# Shaping a minibinder against a DUF7344 protein

The target is a DUF7344 domain-containing protein from Halopelagius longus.

Target sequence: MKETEAFRVLGSADRQILLHELVRADEGMAEEELARRVAARRHRTSPDSLGEEDIERAHIRLAHFHFPLLRDLRIIEQNEDEVCLTESERRDQLLEAAAELDEWPYALPYSSRPRGSE

Starting binder: SKKEKEKKKKKKQLQLMKKINDIFEDIVEEEPDDKELAKQLDKILELAAKMKPEFLEEPIELLRKLKKNASDEVKELFKEAIEPLKEMMKKN

A model of the two together, with the target as the first chain:
Amino acid sequence: MKETEAFRVLGSADRQILLHELVRADEGMAEEELARRVAARRHRTSPDSLGEEDIERAHIRLAHFHFPLLRDLRIIEQNEDEVCLTESERRDQLLEAAAELDEWPYALPYSSRPRGSE
Amino acid sequence: SKKEKEKKKKKKQLQLMKKINDIFEDIVEEEPDDKELAKQLDKILELAAKMKPEFLEEPIELLRKLKKNASDEVKELFKEAIEPLKEMMKKN
């Protein structure tokens, strides 16, 4: 992966959040759930203050702006309404670049891990 | 150290890209009218003028994509933003 390609991917707060959520999920994630997590982390809102409008706006950004870029660069794969990271050298190189730059814009240790019955 | 200075420069460029992409995200999400779109494109140009030329390819590609799907009237606004970016990119 070219350095400029990694900078393009990492040059968006939305894209950094969605990539981190997909790394933590390990398996894929439904697009709407990903949009919910992006919206929550982008605005640091409580779960009770997230409305359908907030999720829809994030989903529009993902579907029309971020997913096309990430698919073209072969960082994600989409199947129906599910999104996952590719298992590829390109993904690994991207994650190394992100770590080297300390460019994960979230610092909420609890935001991406589900708790048991919840 | 040299590595810390280079990393700081890269981070500053990345922050400019993030600001530009936030504007693009607003354009896609809100579908602004022509007046608001022109203001947003002017802001993109202002931020892009602070970037290294090698990072300008993405904003140009995004504008071309938006232009392709825009009405004929709106296409002209995107064209007017693309030309200055192409000139900035040629100034190595």

All structures here are computed, and every outcome is a prediction from the modelled interface, not a measurement.

## The charged rim and the Gly11 loop

The first mutant has histidine in place of binder Lys7, tyrosine for Lys11, lysine for Glu58 and leucine for Glu61, and is predicted to be strongly deleterious. In the starting binder, Lys7, Glu58 and Glu61 form salt bridges with target Asp102, Arg15 and Arg8, respectively. Losing these and putting lysine beside arginines is a plausible cause, but the mutant cannot be placed reliably. The starting binder remains the parent.

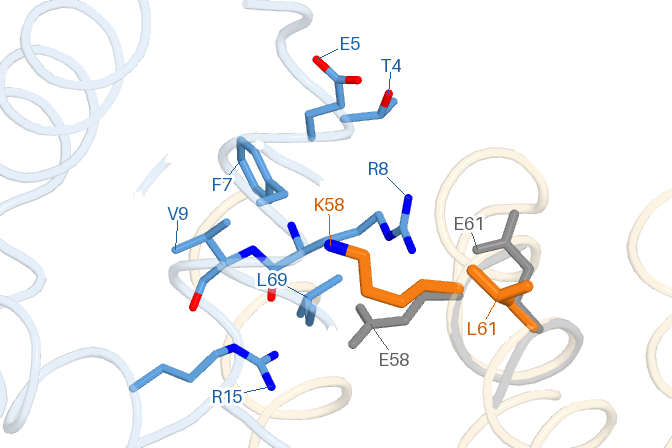
Lysine for Glu58 and leucine for Glu61, overlaid on the parent's pose near target Arg8 and Arg15, with old side chains gray, new ones orange and target residues blue. The close-ups each come from a single predicted structure, whose polar contacts are dashed; the text counts only contacts that most of the models share.

Isoleucine in place of Lys18 is predicted to be beneficial. It keeps the backbone hydrogen bond to target Gly11 and the contact with Ser12, and trades a salt bridge to Glu103 for contact with Tyr106. A compact hydrophobic side chain probably suits this spot between loop and ring. This mutant becomes the parent.

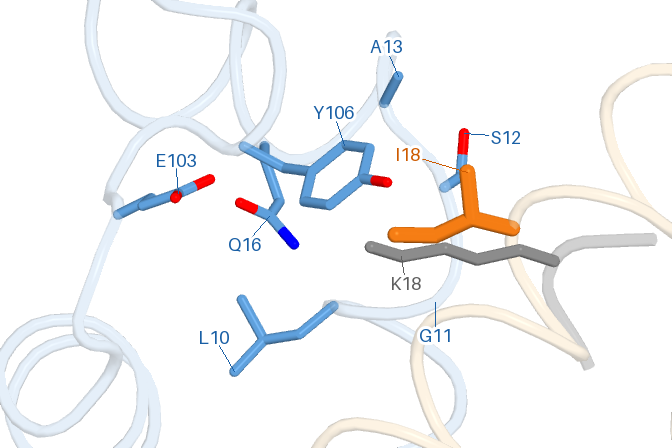
Isoleucine for Lys18, beside target Gly11, Ser12, Glu103 and Tyr106.

## The aromatic patches at Phe65 and Phe7

With alanine in place of Val28 and methionine for Leu62, the prediction is deleterious. Both new residues touch target Phe65, but binder Phe24 loses contact with that ring, suggesting a poorer fit around it. Neither mutation is kept.

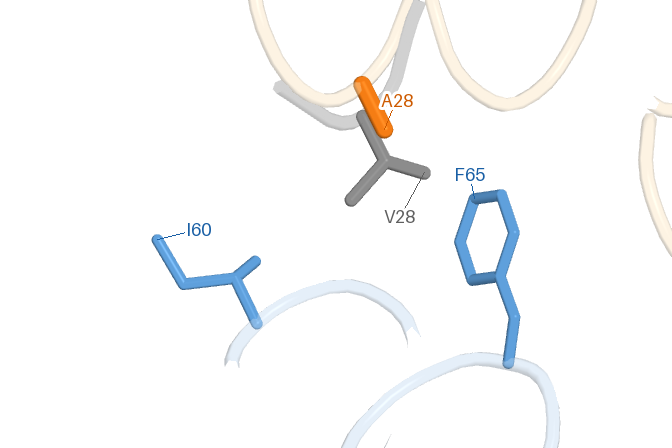
Alanine for Val28, near target Ile60 and Phe65.

Methionine in place of Leu14, leucine for Met17, tyrosine for Phe55 and alanine for Glu58 are together predicted to be neutral. All four lie against target Phe7. Position 14 loses target Gly11 and Leu101, and position 58 its salt bridges, perhaps offset by gains such as a hydrogen bond from binder Asn21 to target Arg15. The parent stands.

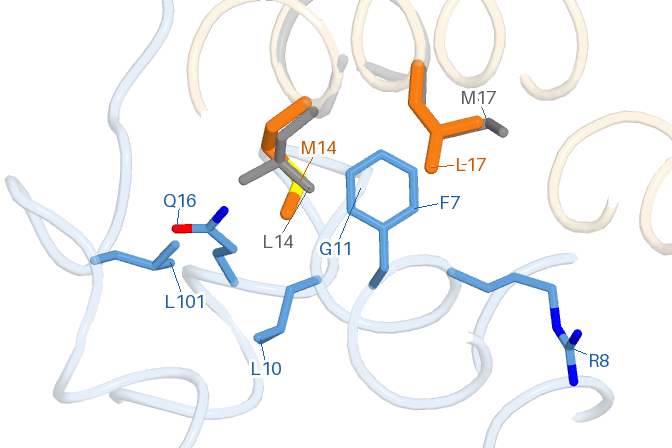
Methionine for Leu14 and leucine for Met17, around target Phe7, Leu10 and Gly11.

## The basic patch around Arg57 and Arg61

Aspartate in place of Glu30 also comes out neutral and is dropped. Glutamate only grazes target Arg57, whereas aspartate forms a salt bridge to it, as does binder Glu29. Such pairs may add little where water competes for the charges.

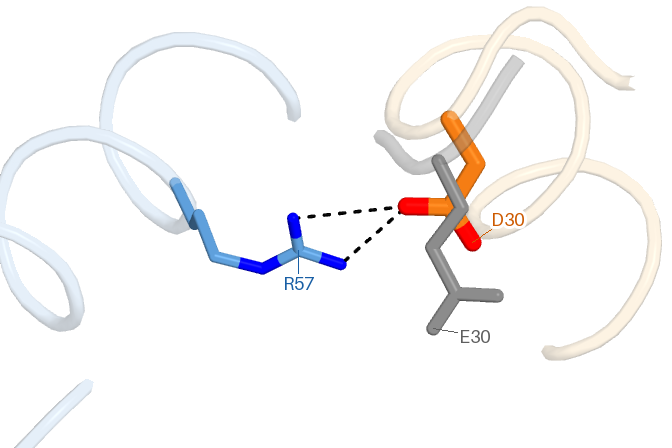
Aspartate for Glu30, beside target Arg57.

Leucine in place of Glu25, with alanine for Glu58, is predicted to be beneficial. Leu25 still rests against target Arg61 and Phe65, giving up glutamate's salt bridges and hydrogen bond but removing a negative charge near target Asp14. Ala58 exchanges target Arg8 and Arg15 for Phe7, and binder Asp26 now pairs with target Arg57 and Arg61. Neither mutation can be credited alone, and both enter the parent.

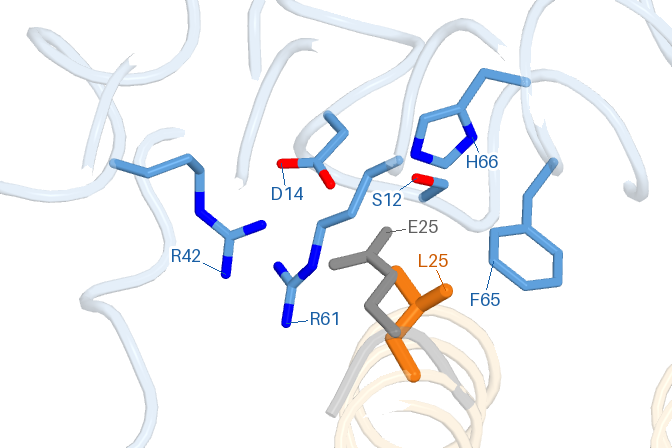
Leucine for Glu25, among target Asp14, Arg42, Arg61 and Phe65.

For valine in place of Leu25, the predicted effect is deleterious, so leucine stays. Valine touches target Arg61 but seems too short to reach Phe65. Binder Asp26 also loses its salt bridges, and Glu29 its bridge to target Arg57.

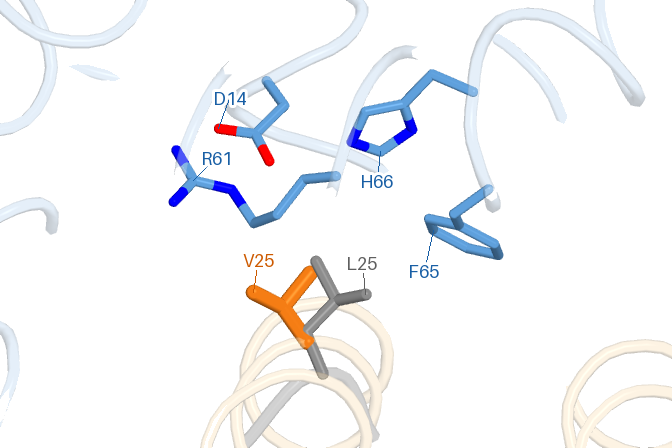
Valine for Leu25, near target Arg61 and Phe65.

## The flanks of the interface

Leucine in place of Lys11 is predicted to be neutral and is not kept. Lysine lies against target Tyr106, while leucine merely brushes target Leu101, so the tyrosine contact appears dispensable at this position.

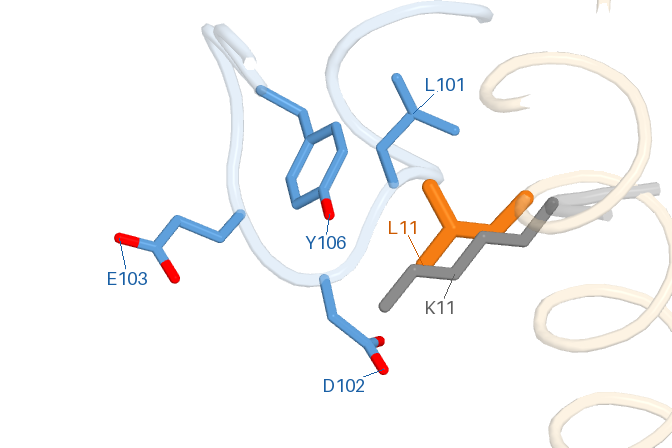
Leucine for Lys11, near target Leu101 and Tyr106.

A mutant with glutamate in place of both Lys11 and Phe24, proline for Asp26 and phenylalanine for Ala58 is predicted to be strongly deleterious. Glu11 approaches the like charge of target Asp102, position 24 leaves target Phe65, and Pro26 forfeits the arginine bridges and probably strains the first helix. Phe58 touches target Thr4, Phe7 and Arg8, but the whole binder shifts, and the damage cannot be assigned to one mutation.

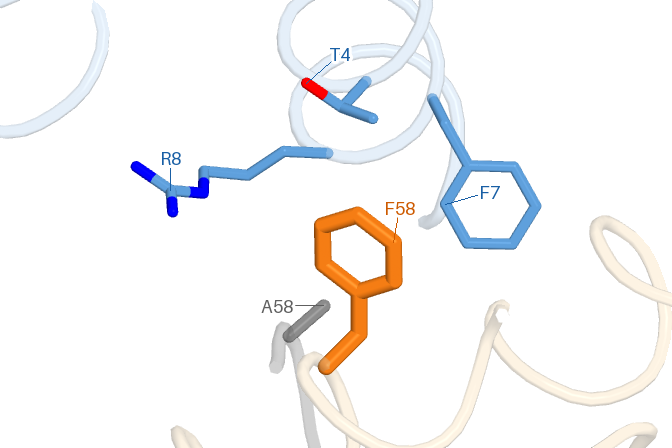
Phenylalanine for Ala58, beside target Thr4, Phe7 and Arg8.

Arginine in place of Lys10, proline for both Gln13 and Glu29, and histidine for Phe55 give a deleterious prediction. Position 10 loses its salt bridge to target Glu3, and position 29 its bridges to Arg57 and Arg61. Pro13 and His55 still meet target Phe7, but prolines lack the amide hydrogen a helix needs, which may add to the cost. The parent is unchanged.

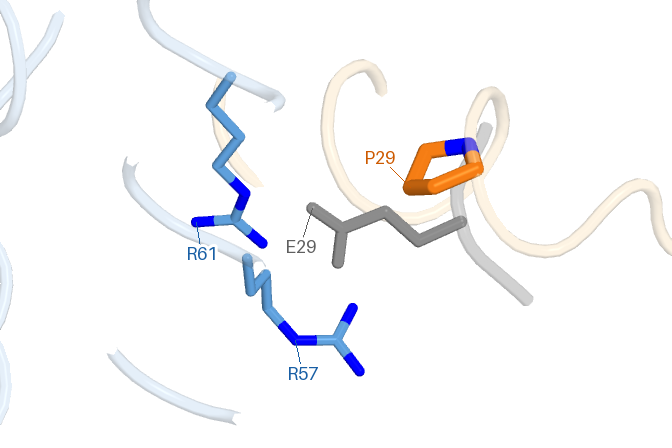
Proline for Glu29, near target Arg57 and Arg61.

## The centre, between Ser12 and Phe65

Histidine in place of Leu25 is predicted to be beneficial and is carried forward. It touches target Arg61 and Phe65 just as leucine does. Binder Glu61 gains a salt bridge to target Arg8, while binder Asp26 loses its own bridges, so the contacts offer no clear explanation.

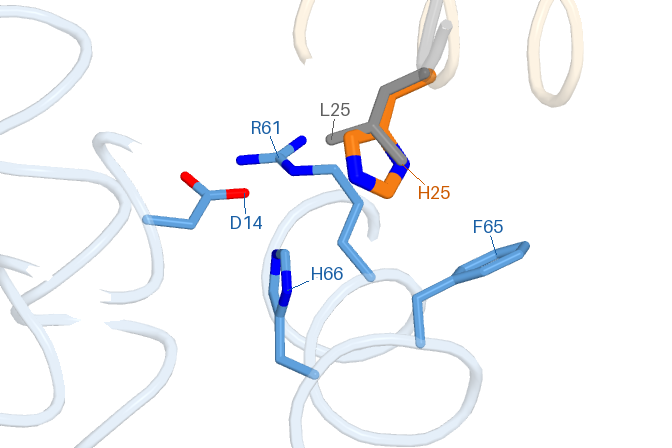
Histidine for Leu25, among target Asp14, Arg61, Phe65 and His66.

Aspartate in place of Asn21, leucine for Phe24, glutamate for His25 and methionine for Lys65 are jointly predicted to be beneficial, giving a new parent. Where Asn21 hydrogen-bonds to the backbone of target Gly11, Asp21 bonds to Ser12 and pairs with Arg15. Glu25 hydrogen-bonds to target Ser12 and His66 and bridges to Arg42 and Arg61, although it again sits near Asp14. Leu24 maintains contact with target Phe65, and Met65 reaches that ring and Leu69, where lysine has no steady partner. The gain may come from a polar network bordered by hydrophobic packing, though no mutation is isolated.

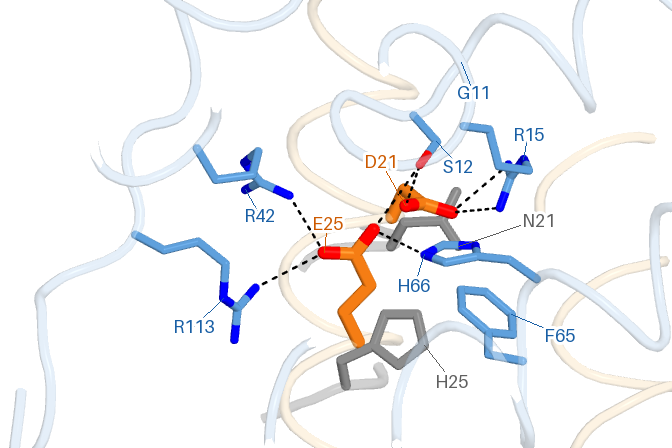
Glutamate for His25 and aspartate for Asn21, among target Ser12, Arg15, Arg42 and His66.

The prediction for aspartate in place of Glu29 is neutral, and glutamate stays. The shorter acid keeps the salt bridge to target Arg61 and loses the one to Arg57, possibly compensated by a new contact with Ile60.

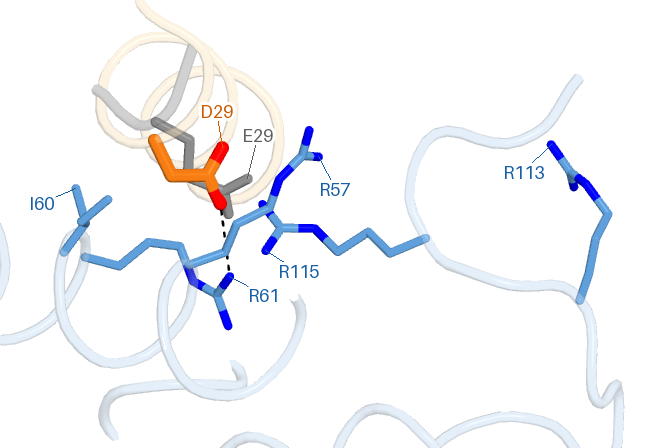
Aspartate for Glu29, beside target Arg57, Ile60 and Arg61.

Tryptophan in place of Leu24 is predicted to be strongly deleterious and is discarded. It still touches target Phe65, but binder Asp21 loses target Arg15 and Phe65, and binder Glu25 loses its hydrogen bond to target Ser12. Since phenylalanine and leucine are both accommodated here, the larger indole probably disturbs its neighbours.

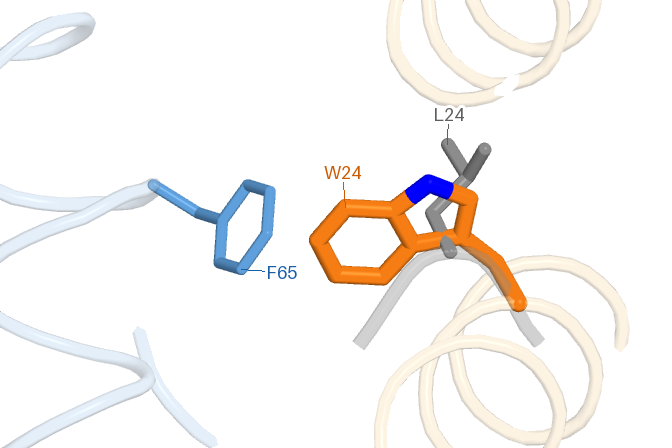
Tryptophan for Leu24, beside target Phe65.

## Along the binder's first helix

Methionine in place of Leu14, alanine for Gln15, tyrosine for Phe55 and phenylalanine for Leu66 add up to a neutral prediction. Met14 retains target Phe7 and Leu10, Tyr55 retains Phe7, and Phe66 retains Phe65. Ala15 gives up hydrogen bonds to target Tyr106 and Tyr110, which either matter little or are compensated. The parent stands.

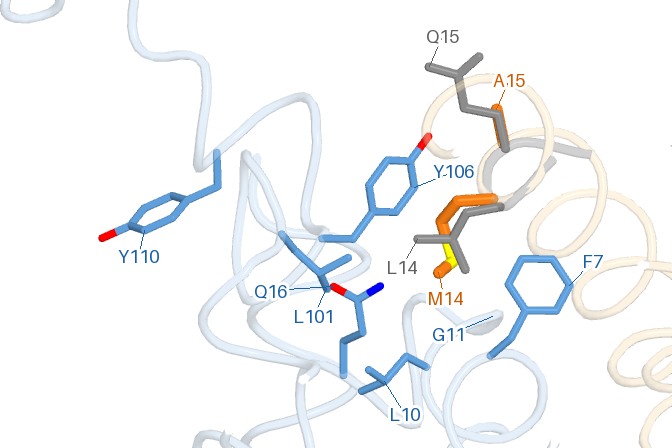
Methionine for Leu14 and alanine for Gln15, near target Phe7, Leu10, Tyr106 and Tyr110.

With tryptophan in place of Glu25, the predicted effect is strongly deleterious. The indole touches target Arg61, Phe65 and His66 but makes none of glutamate's salt bridges or hydrogen bonds. The binder shifts, and its Asp21 loses target Arg15 and Phe65. Leucine and histidine manage without those polar bonds in earlier parents, so bulk is probably part of the problem.

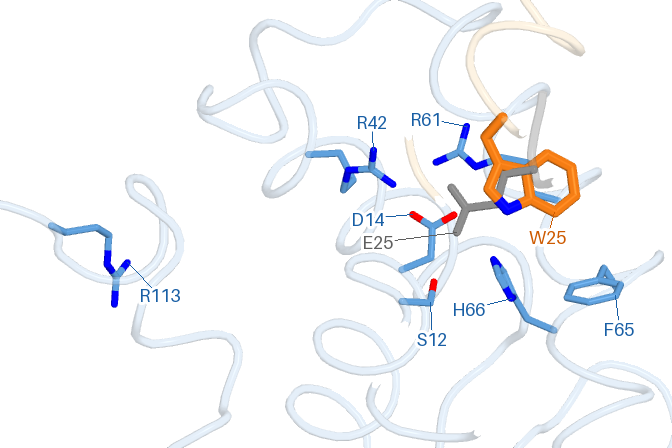
Tryptophan for Glu25, among target Ser12, Arg42, Arg61, Phe65 and His66.

## The whole interface

The best design is the parent carrying Ile18, Asp21, Leu24, Ala58 and Met65, with position 25 back at its original glutamate. It is predicted to be far better than the start, and its interface is modelled with confidence.

Final binder: SKKEKEKKKKKKQLQLMIKIDDILEDIVEEEPDDKELAKQLDKILELAAKMKPEFLEAPIELLRMLKKNASDEVKELFKEAIEPLKEMMKKN

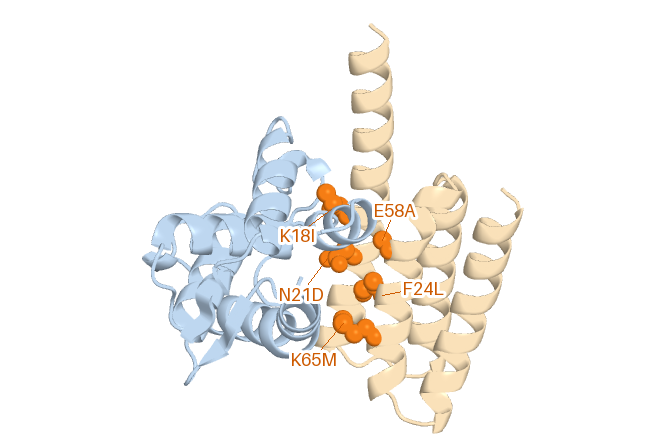
The final complex, with the target pale blue, the binder pale orange and side chains that differ from the start as orange spheres.

The predictions favor hydrophobic cover over two target rings: Phe7, met by binder Leu14, Met17, Phe55 and Ala58, and Phe65, met by binder Leu24, Val28, Leu62, Met65 and Leu66. Beside the target's Gly11 loop, they prefer isoleucine to lysine at binder position 18, a result supported by a single mutation.

They also favor acids at binder positions 21, 25 and 29, facing target Arg15, Arg42, Arg57 and Arg61, though that evidence comes largely from combined mutations. Position 29 accepts either acid. Position 25 also takes histidine or leucine, and seems to need enough reach to touch target Phe65 without excess bulk. Single changes at binder positions 11 and 30 make little difference.

The predictions argue against tryptophan at binder position 24 or 25 and valine at 25. Less directly, they disfavor prolines in the first helix, a charge at position 24, and stripping several salt bridges from the rim at once.